# Editing a nanobody against a DUF2795 domain-containing protein

Our target is a DUF2795 domain-containing protein from Actinoplanes.

Target sequence, possibly a single domain: MNFGDMSFHGGIQNFGGQNTNTQNNYAAPGDQVRGLLTAIRDEHPDPSYADREIAAIRGEIADGTPEARGHVQSRLRQLAASAGSTRTVVEAAAAIGAIVAGHWPL

Starting nanobody, numbered sequentially along the chain: QVQLQESGGGLVQAGGSLRLSCKASGIPVFAYPMTWYRQAPGKERELVALIGLAGNTETVDSVKGRFTISRDNVQNTVYLEMNNLKPEDTAVYYCNAYRPRSGLDYWGQGTQVTVSS

A model of the two together, with the target as the first chain:
């Protein structure tokens, strides 16, 4: 974990903008995957590549076959491998991988 | 609106325990690196513990073995369990959600922890 950047980020922010009444959505495996894919999109060093891979992952999730599950896992590994030193992307990809291993189809 | 709200602070004797809570609204805590910081009077704000998106945790050496960070995705809440508290743990404790590449940086308003000797 890289503490350097976090040590000097100050400020308190209380902004609206996200869904505050979706506690069930946060708990459901599909909702967790959607939030984690957003984290990958926001933090991946190659946004165009990440956007294409995430769209493909969403399509495989909609397909829902055992083969599609394997394709999702392969794409997550490629997203993580291309993340450079971006721990958020690597961790999000790992979290999604664990969810789809245990909860498929979503 | 994104809001982080800390609670659970208070006055406790040395050797005691507290559990801090950071309730989030507007963001899912599982999709952000979530960090507890603390700031003692006259000192710089310092990192205490972090929980990553994969559930991985890290704590600084000064609190290792005494403090535990955890997350409840259903309640959308991050916790800091503090055991064997010492007077040097006295500080305002802050919850933070931070995504460095996208520049998202959310902070709670803090909760006071006071440990009497």
């Amino acid at each position: 974990m890289n503490f350097g950047d976090m040590s000097f980020h100050g400020g308190i922010q209380n902004f609206g903008g996200q869904n505050t009444n979706t506690q069930n959505n946060y708990a459901a495996p599909g909702d967790q995957v959607r939030g984690l894919l957003t984290a990958i999109r926001d933090e991946h060093p190659d946004p165009s590549y990440a956007d294409r891979e995430i769209a493909a992952i969403r399509g495989e999730i909609a397909d829902g076959t055992p083969e599609a599950r394997g394709h999702v896992q392969s794409r997550l590994r490629q997203l993580a491998a291309s993340a450079g030193s971006t721990r958020t992307v690597v961790e999000a990809a790992a979290a999604i991988g664990a969810i789809v291993a245990g909860h498929w189809p979503l | 609106q994104v809001q982080l709200q800390e609670s659970g602070g208070g006055l406790v004797q040395a050797g005691g325990s507290l559990r801090l809570s950071c309730k989030a609204s507007g963001i899912p805590v599982f999709a952000y690196p979530m960090t507890w910081y603390r700031q003692a009077p006259g000192k710089e704000r310092e990192l205490v513990a972090l929980i990553g998106l994969a559930g991985n945790t890290e704590t600084v050496d000064s609190v290792k073995g005494r403090f535990t960070i955890s997350r409840d995705n259903v309640q959308n809440t991050v916790y800091l369990e503090m055991n064997n508290l010492k007077p040097e743990d006295t500080a305002v404790y802050y919850c933070n959600a931070y995504r460095p590449r996208s520049g998202l940086d959310y902070w709670g308003q803090g909760t006071q922890v006071t440990v009497s000797s």

All the structures and outcomes here are predicted by a model rather than measured, and real binding may differ.

1. Introduced into the binder, L53N and N96F give a predicted affinity that is severely compromised. In the starting design, our parent sequence for now, Leu53 of CDR2 nestles among the target's Leu36, Thr88, Glu91 and Ala92, while Asn96 of CDR3 has no stable contact. The mutant cannot be placed reliably on the target. A polar asparagine probably suits that largely nonpolar patch poorly, though the new phenylalanine may also do harm.

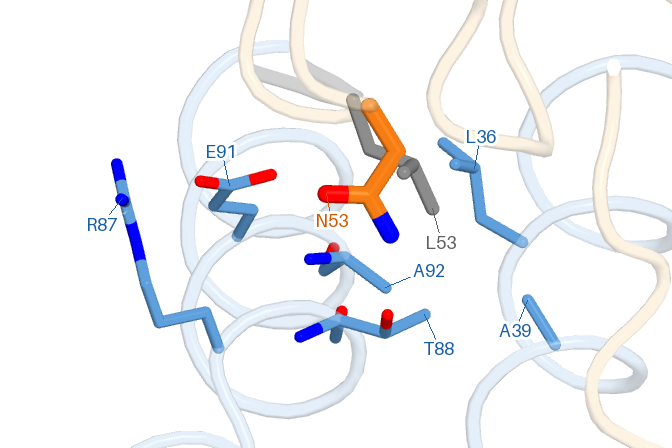
L53N beside target Leu36, Thr88, Glu91 and Ala92, with the old side chain gray, the new one orange and target residues blue. These views use one predicted model apiece and draw its polar contacts as dashes; the discussion ignores those that don't recur across predictions.

2. With P33Y and Y98A in place, the target is predicted to be engaged far worse than by the parent sequence. Pro33 in CDR1 only grazes the target's Thr88, and Tyr98 in CDR3 only grazes its Asp5, yet no convincing complex forms after the edits. Such light contacts don't explain so large a loss.

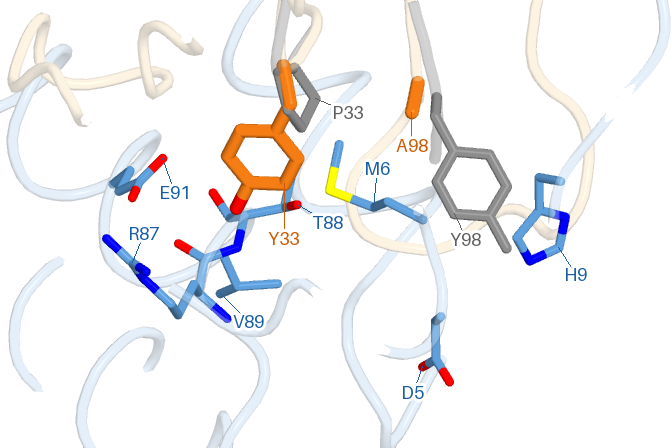
P33Y and Y98A, with target residues including Asp5, Met6 and Thr88.

3. Due to Y98A alone, the modelled interaction is badly undermined. Even with the binder's Pro33 intact, removing this ring leaves no dependable binding arrangement. Since Tyr98 hardly reaches the target's Asp5, we might infer that its bulk supports the shape of CDR3.

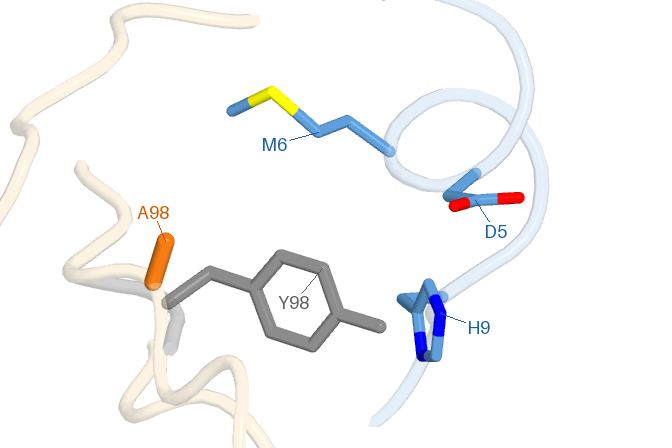
Y98A, with target Asp5, Met6 and His9.

4. On this prediction, I27L and Y106L would make binding much weaker. Ile27 in CDR1 just brushes the target's Tyr26, and Tyr106 in CDR3 has no regular partner on the target. The mutant's placement becomes uncertain, which the contacts don't account for. Perhaps one of these residues helps hold its own loop in position.

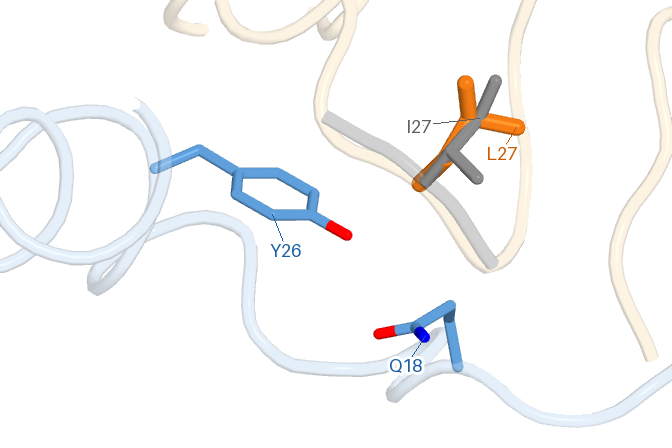
I27L, with target Gln18 and Tyr26.

5. Here's the takeaway for F30Y: predicted binding improves. Phe30 in CDR1 lies against the target's Tyr26, Gln32, Gly35 and Leu36. Tyrosine keeps the packing with Gln32 and Leu36 and adds a hydrogen bond to the backbone of target Asp31. The binder shifts, so that its Val74 meets target Tyr26 while its Pro28 and Asn76 let go. The gain plausibly comes from adding a polar group while keeping the ring. This mutant becomes the parent sequence.

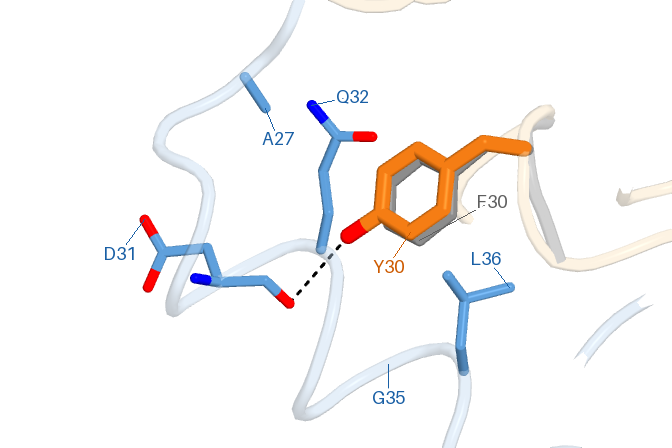
F30Y, with target Asp31, Gln32, Gly35 and Leu36.

6. Introduced together, N56I and R101F sharply reduce the expected affinity. Asn56 in CDR2 hydrogen-bonds to the target's Glu91, and Arg101 in CDR3 rests against its Glu43 and Pro45. The mutant finds no clear docking position. Isoleucine's side chain cannot hydrogen-bond, and phenylalanine may suit an acidic neighbourhood less well than arginine, so either edit could be responsible.

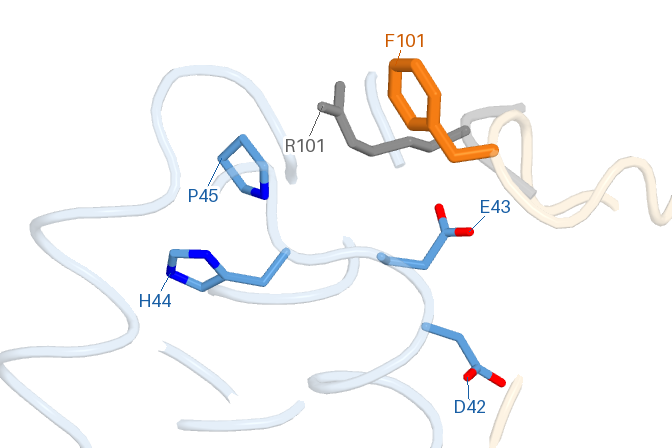
R101F, with target Asp42, Glu43, His44 and Pro45.

7. With Y30R and T57Q in place, the model has the target engaged far less well than by the parent sequence. No trustworthy complex emerges. Arginine removes the binder's aromatic ring from target Gln32 and Leu36 and brings a charge toward that leucine, probably a poor exchange. In CDR2, the longer glutamine may also disrupt the hydrogen bond from Thr57 to target Gln18.

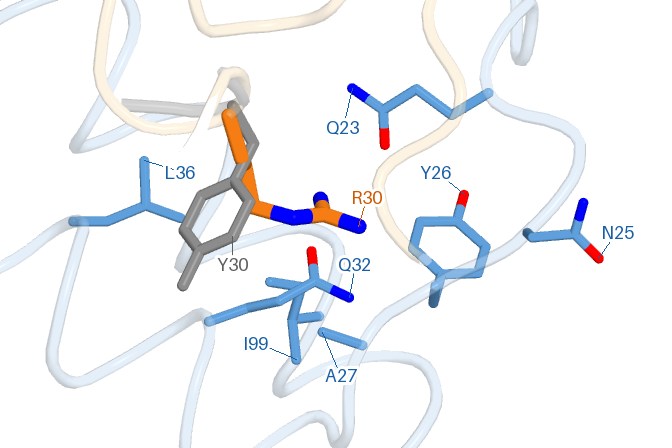
Y30R, with target residues including Tyr26, Gln32 and Leu36.

8. Due to T57V and D105N, the computed interaction is reinforced. Valine resembles threonine in shape but has no hydroxyl, and the hydrogen bond to target Gln18 disappears. Position 105 in CDR3 makes no lasting contact before or after. The binder resettles, and its Asn56 now packs against target Glu91. Removing a negative charge might help near an acidic target surface, but this pair alone cannot tell us which edit matters. Both are carried forward.

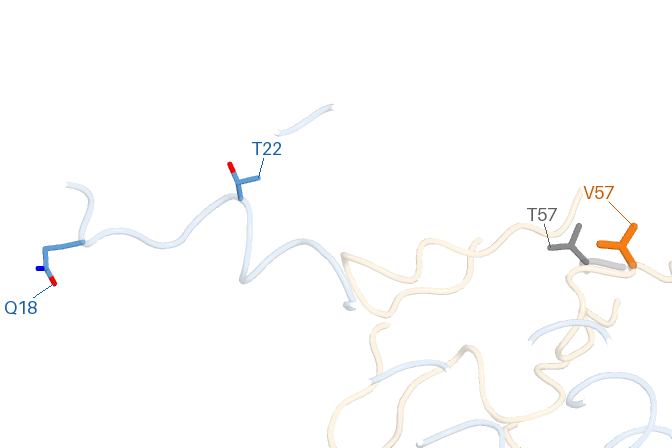
T57V, with target Gln18 and Thr22.

9. On this prediction, Y30T and P100H would weaken binding greatly. The mutant has no well-defined position on the target. Threonine is probably too short to replace the binder's Tyr30, which reaches target Asp31, Gln32 and Leu36. Pro100 only skims target Glu43 and Thr88, but replacing its rigid ring could loosen CDR3.

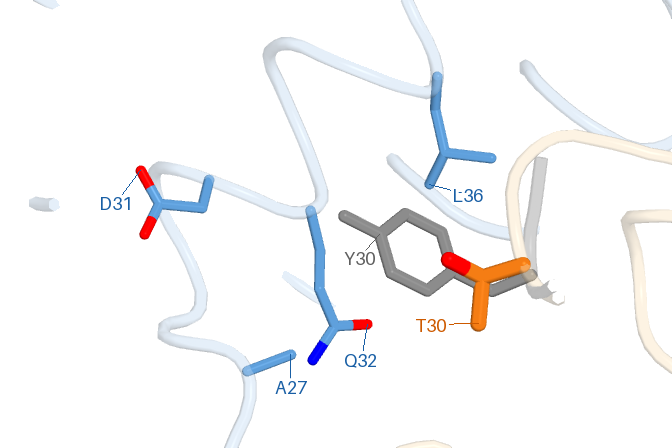
Y30T, with target Ala27, Asp31, Gln32 and Leu36.

10. The takeaway for N56T and E58Y is that predicted binding deteriorates steeply. In the parent sequence, CDR2 holds two charged residues on one target helix: Asn56 hydrogen-bonds to target Glu91, and Glu58 forms a salt bridge with target Arg87. Threonine has a shorter reach and tyrosine lacks the charge, so both links may suffer. The model no longer settles on a complex.

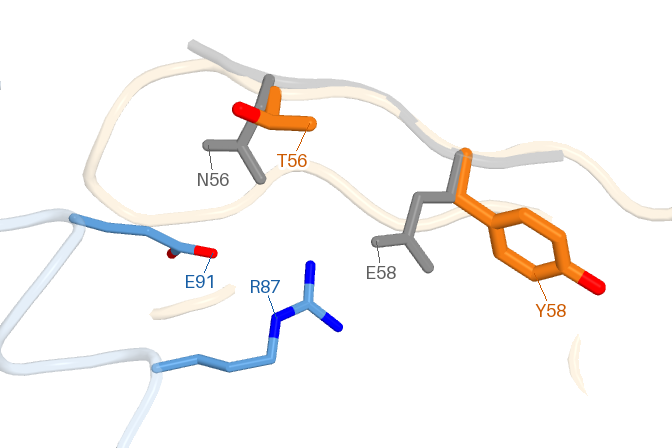
N56T and E58Y, with target Arg87 and Glu91.

11. Introduced into the binder, V57T gives a predicted affinity that is roughly conserved. The binder moves, but the restored threonine, like the valine, has no consistent target contact. Position 57 seems to accept either, which points to D105N as the likelier source of the gain in mutant 8. The parent sequence keeps Val57.

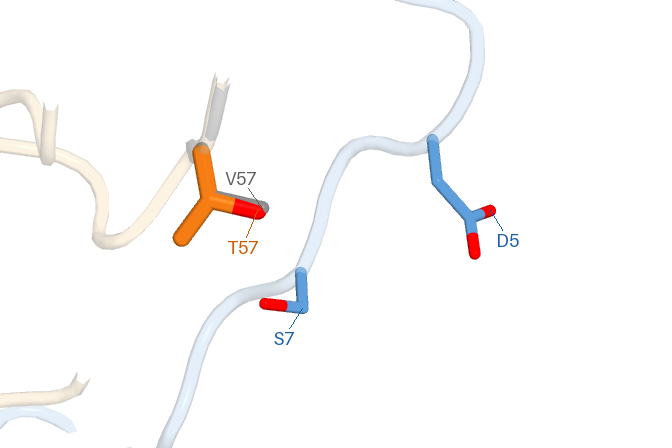
V57T, with target Asp5 and Ser7.

12. With P100N in place, we expect the target to be engaged worse than by the parent sequence. The binder's Pro100 makes only glancing contact with target Glu43 and Thr88, whereas asparagine forms a backbone hydrogen bond to Glu43 in a shifted complex. An extra bond is therefore no guarantee of a gain. Proline's restraint on the CDR3 backbone may be worth more.

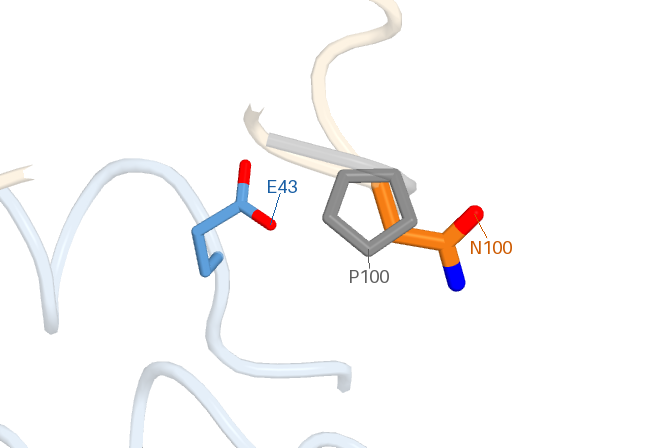
P100N, with target Glu43.

13. Due to N56S, the predicted interaction is heavily undermined. Serine still hydrogen-bonds to the target's Glu91, but the packing that asparagine makes against that residue is gone, and the binder shifts. This single edit suggests that a hydrogen bond is not enough here, and that the amide's reach and shape count too.

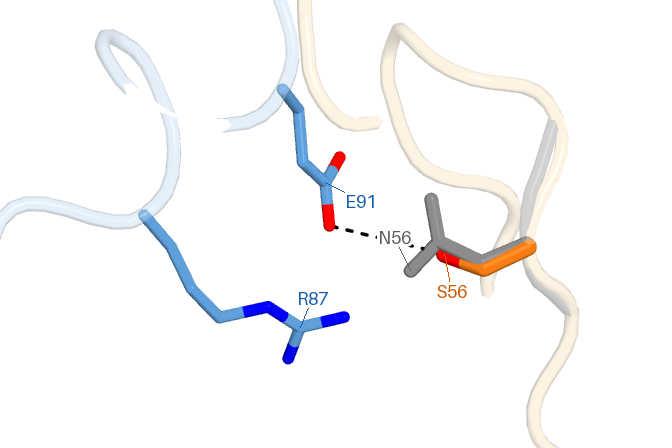
N56S, with target Arg87 and Glu91.

14. On this prediction, Y30R and L53I would make binding far weaker. The binder's Tyr30 and Leu53 both lean on target Leu36, and with both changed, no credible arrangement remains. Arginine again removes the ring, while isoleucine stays nonpolar but branches nearer the backbone and may fit differently. We cannot separate their effects.

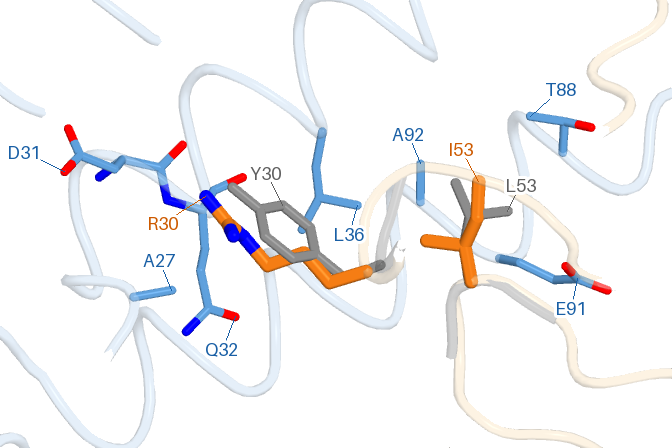
L53I and Y30R, with target residues including Gln32, Leu36, Thr88 and Glu91.

15. Here's the takeaway for R99G and S102G: modelled binding deteriorates drastically. In CDR3, Arg99 forms a salt bridge with target Asp42 and lies along target Ala39 and Glu43, while Ser102 hydrogen-bonds to that glutamate through both backbone and side chain. Two glycines remove both side chains and probably make the loop floppier, which could explain why the mutant has no definite placement.

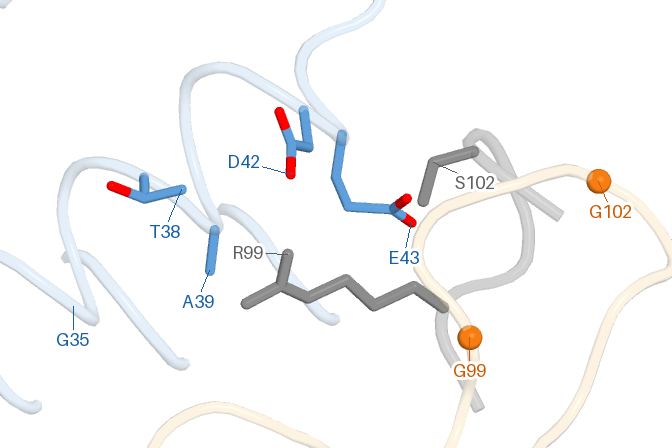
R99G and S102G, with target residues including Ala39, Asp42 and Glu43.

16. Introduced into the binder, Y30F and S102A give an improved predicted affinity. Phe30 gives up the hydrogen bond to target Asp31 but regains contact with target Tyr26. Ala102 loses serine's side-chain bond to target Glu43, keeps the backbone one, and packs against target Asp42. As the binder adjusts, its Arg99 packs there too. Since Y30F undoes an earlier gain, it is tempting to credit snugger packing around the alanine, but the background has changed and neither edit is tested alone in it. Both enter the parent sequence.

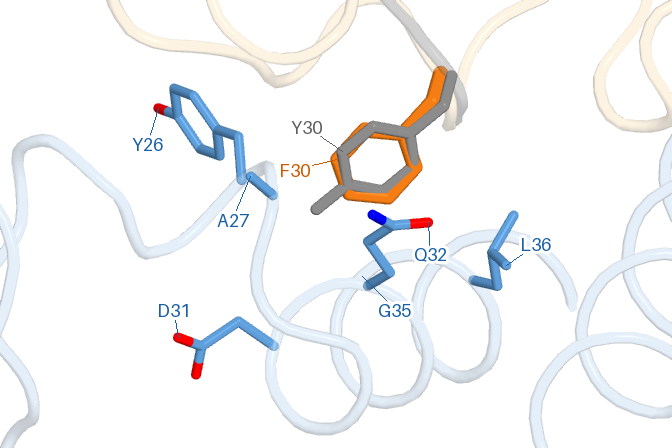
Y30F, with target residues including Tyr26, Asp31, Gln32 and Leu36.

17. With G26N and N56Y in place, predicted engagement falls far below that of the parent sequence. Position 26 in CDR1 has no persistent target contact either way. Tyr56 scarcely meets target Glu91, losing asparagine's hydrogen bond and packing, although the binder's Ala54 picks up a backbone bond to that glutamate as the complex shifts. The ring is probably a poor fit, though losing glycine's flexibility could also contribute.

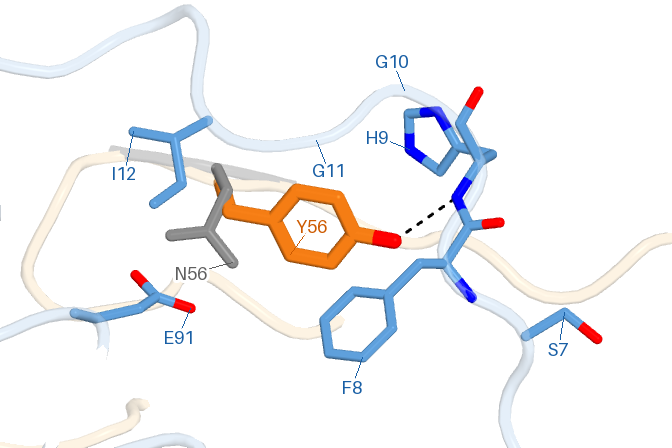
N56Y, with target Glu91 and the stretch from Ser7 to Ile12.

18. Due to L53I and R101G, the computed interaction is severely undermined. The binder's Arg101 lies across target Glu43, His44 and Pro45, hydrogen-bonding to Glu43 and to the backbone of Pro45. Glycine has no side chain to cover that surface, and isoleucine may again fit poorly between target Leu36 and Ala92. Either could be why the model cannot dock this mutant with confidence.

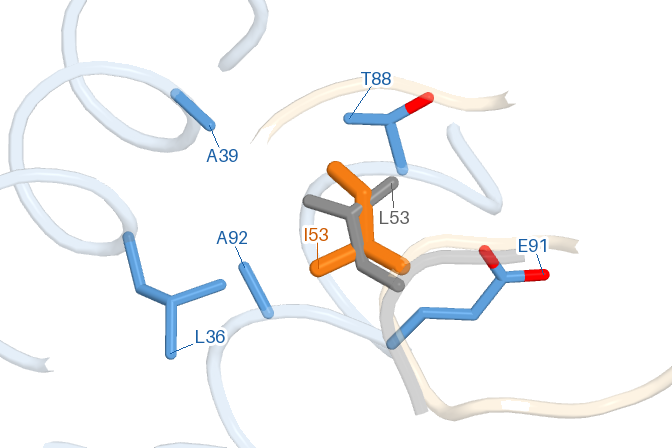
L53I, with target Leu36, Ala39, Thr88, Glu91 and Ala92.

The best design overall is mutant 16, which has a confidently modelled interface and is predicted to bind far better than the starting nanobody. It carries T57V, S102A and D105N, with position 30 back at phenylalanine.

Final sequence: QVQLQESGGGLVQAGGSLRLSCKASGIPVFAYPMTWYRQAPGKERELVALIGLAGNVETVDSVKGRFTISRDNVQNTVYLEMNNLKPEDTAVYYCNAYRPRAGLNYWGQGTQVTVSS

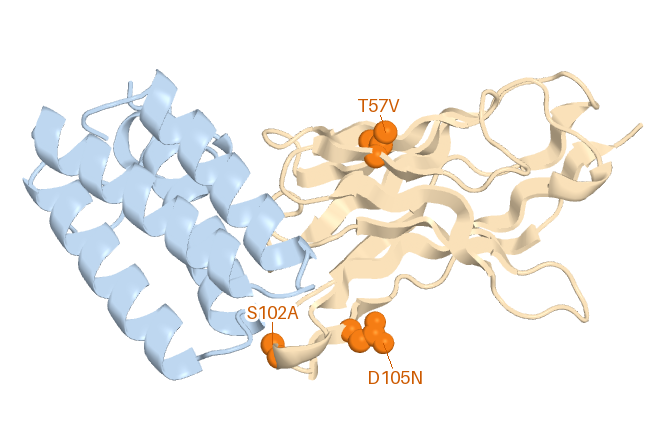
The whole final complex, with the target pale blue, the binder pale orange and the side chains changed by T57V, S102A and D105N as orange spheres.

So what does this target want from a binder? In CDR1, the predictions favor an aromatic ring at position 30, phenylalanine or tyrosine, against target Gln32 and Leu36. In CDR2, they favor nonpolar Leu53 between the target's helices, the amide of Asn56 on target Glu91, and acidic Glu58 opposite target Arg87. In CDR3, they favor long, positive Arg99 and Arg101 along the target's stretch from Ala39 to Pro45, with rigid Pro100 between them and small Ala102 alongside. A neutral asparagine at binder position 105 also appears to help, without steady contact.

The predictions argue against shrinking the binder's Asn56, stripping the ring from Tyr98, or trading Pro100 for an extra hydrogen bond. They also disfavor a nonaromatic residue at 30, asparagine or isoleucine at 53, and loss of the charged side chains at 58, 99 and 101, though those warnings rest on paired edits and are less certain.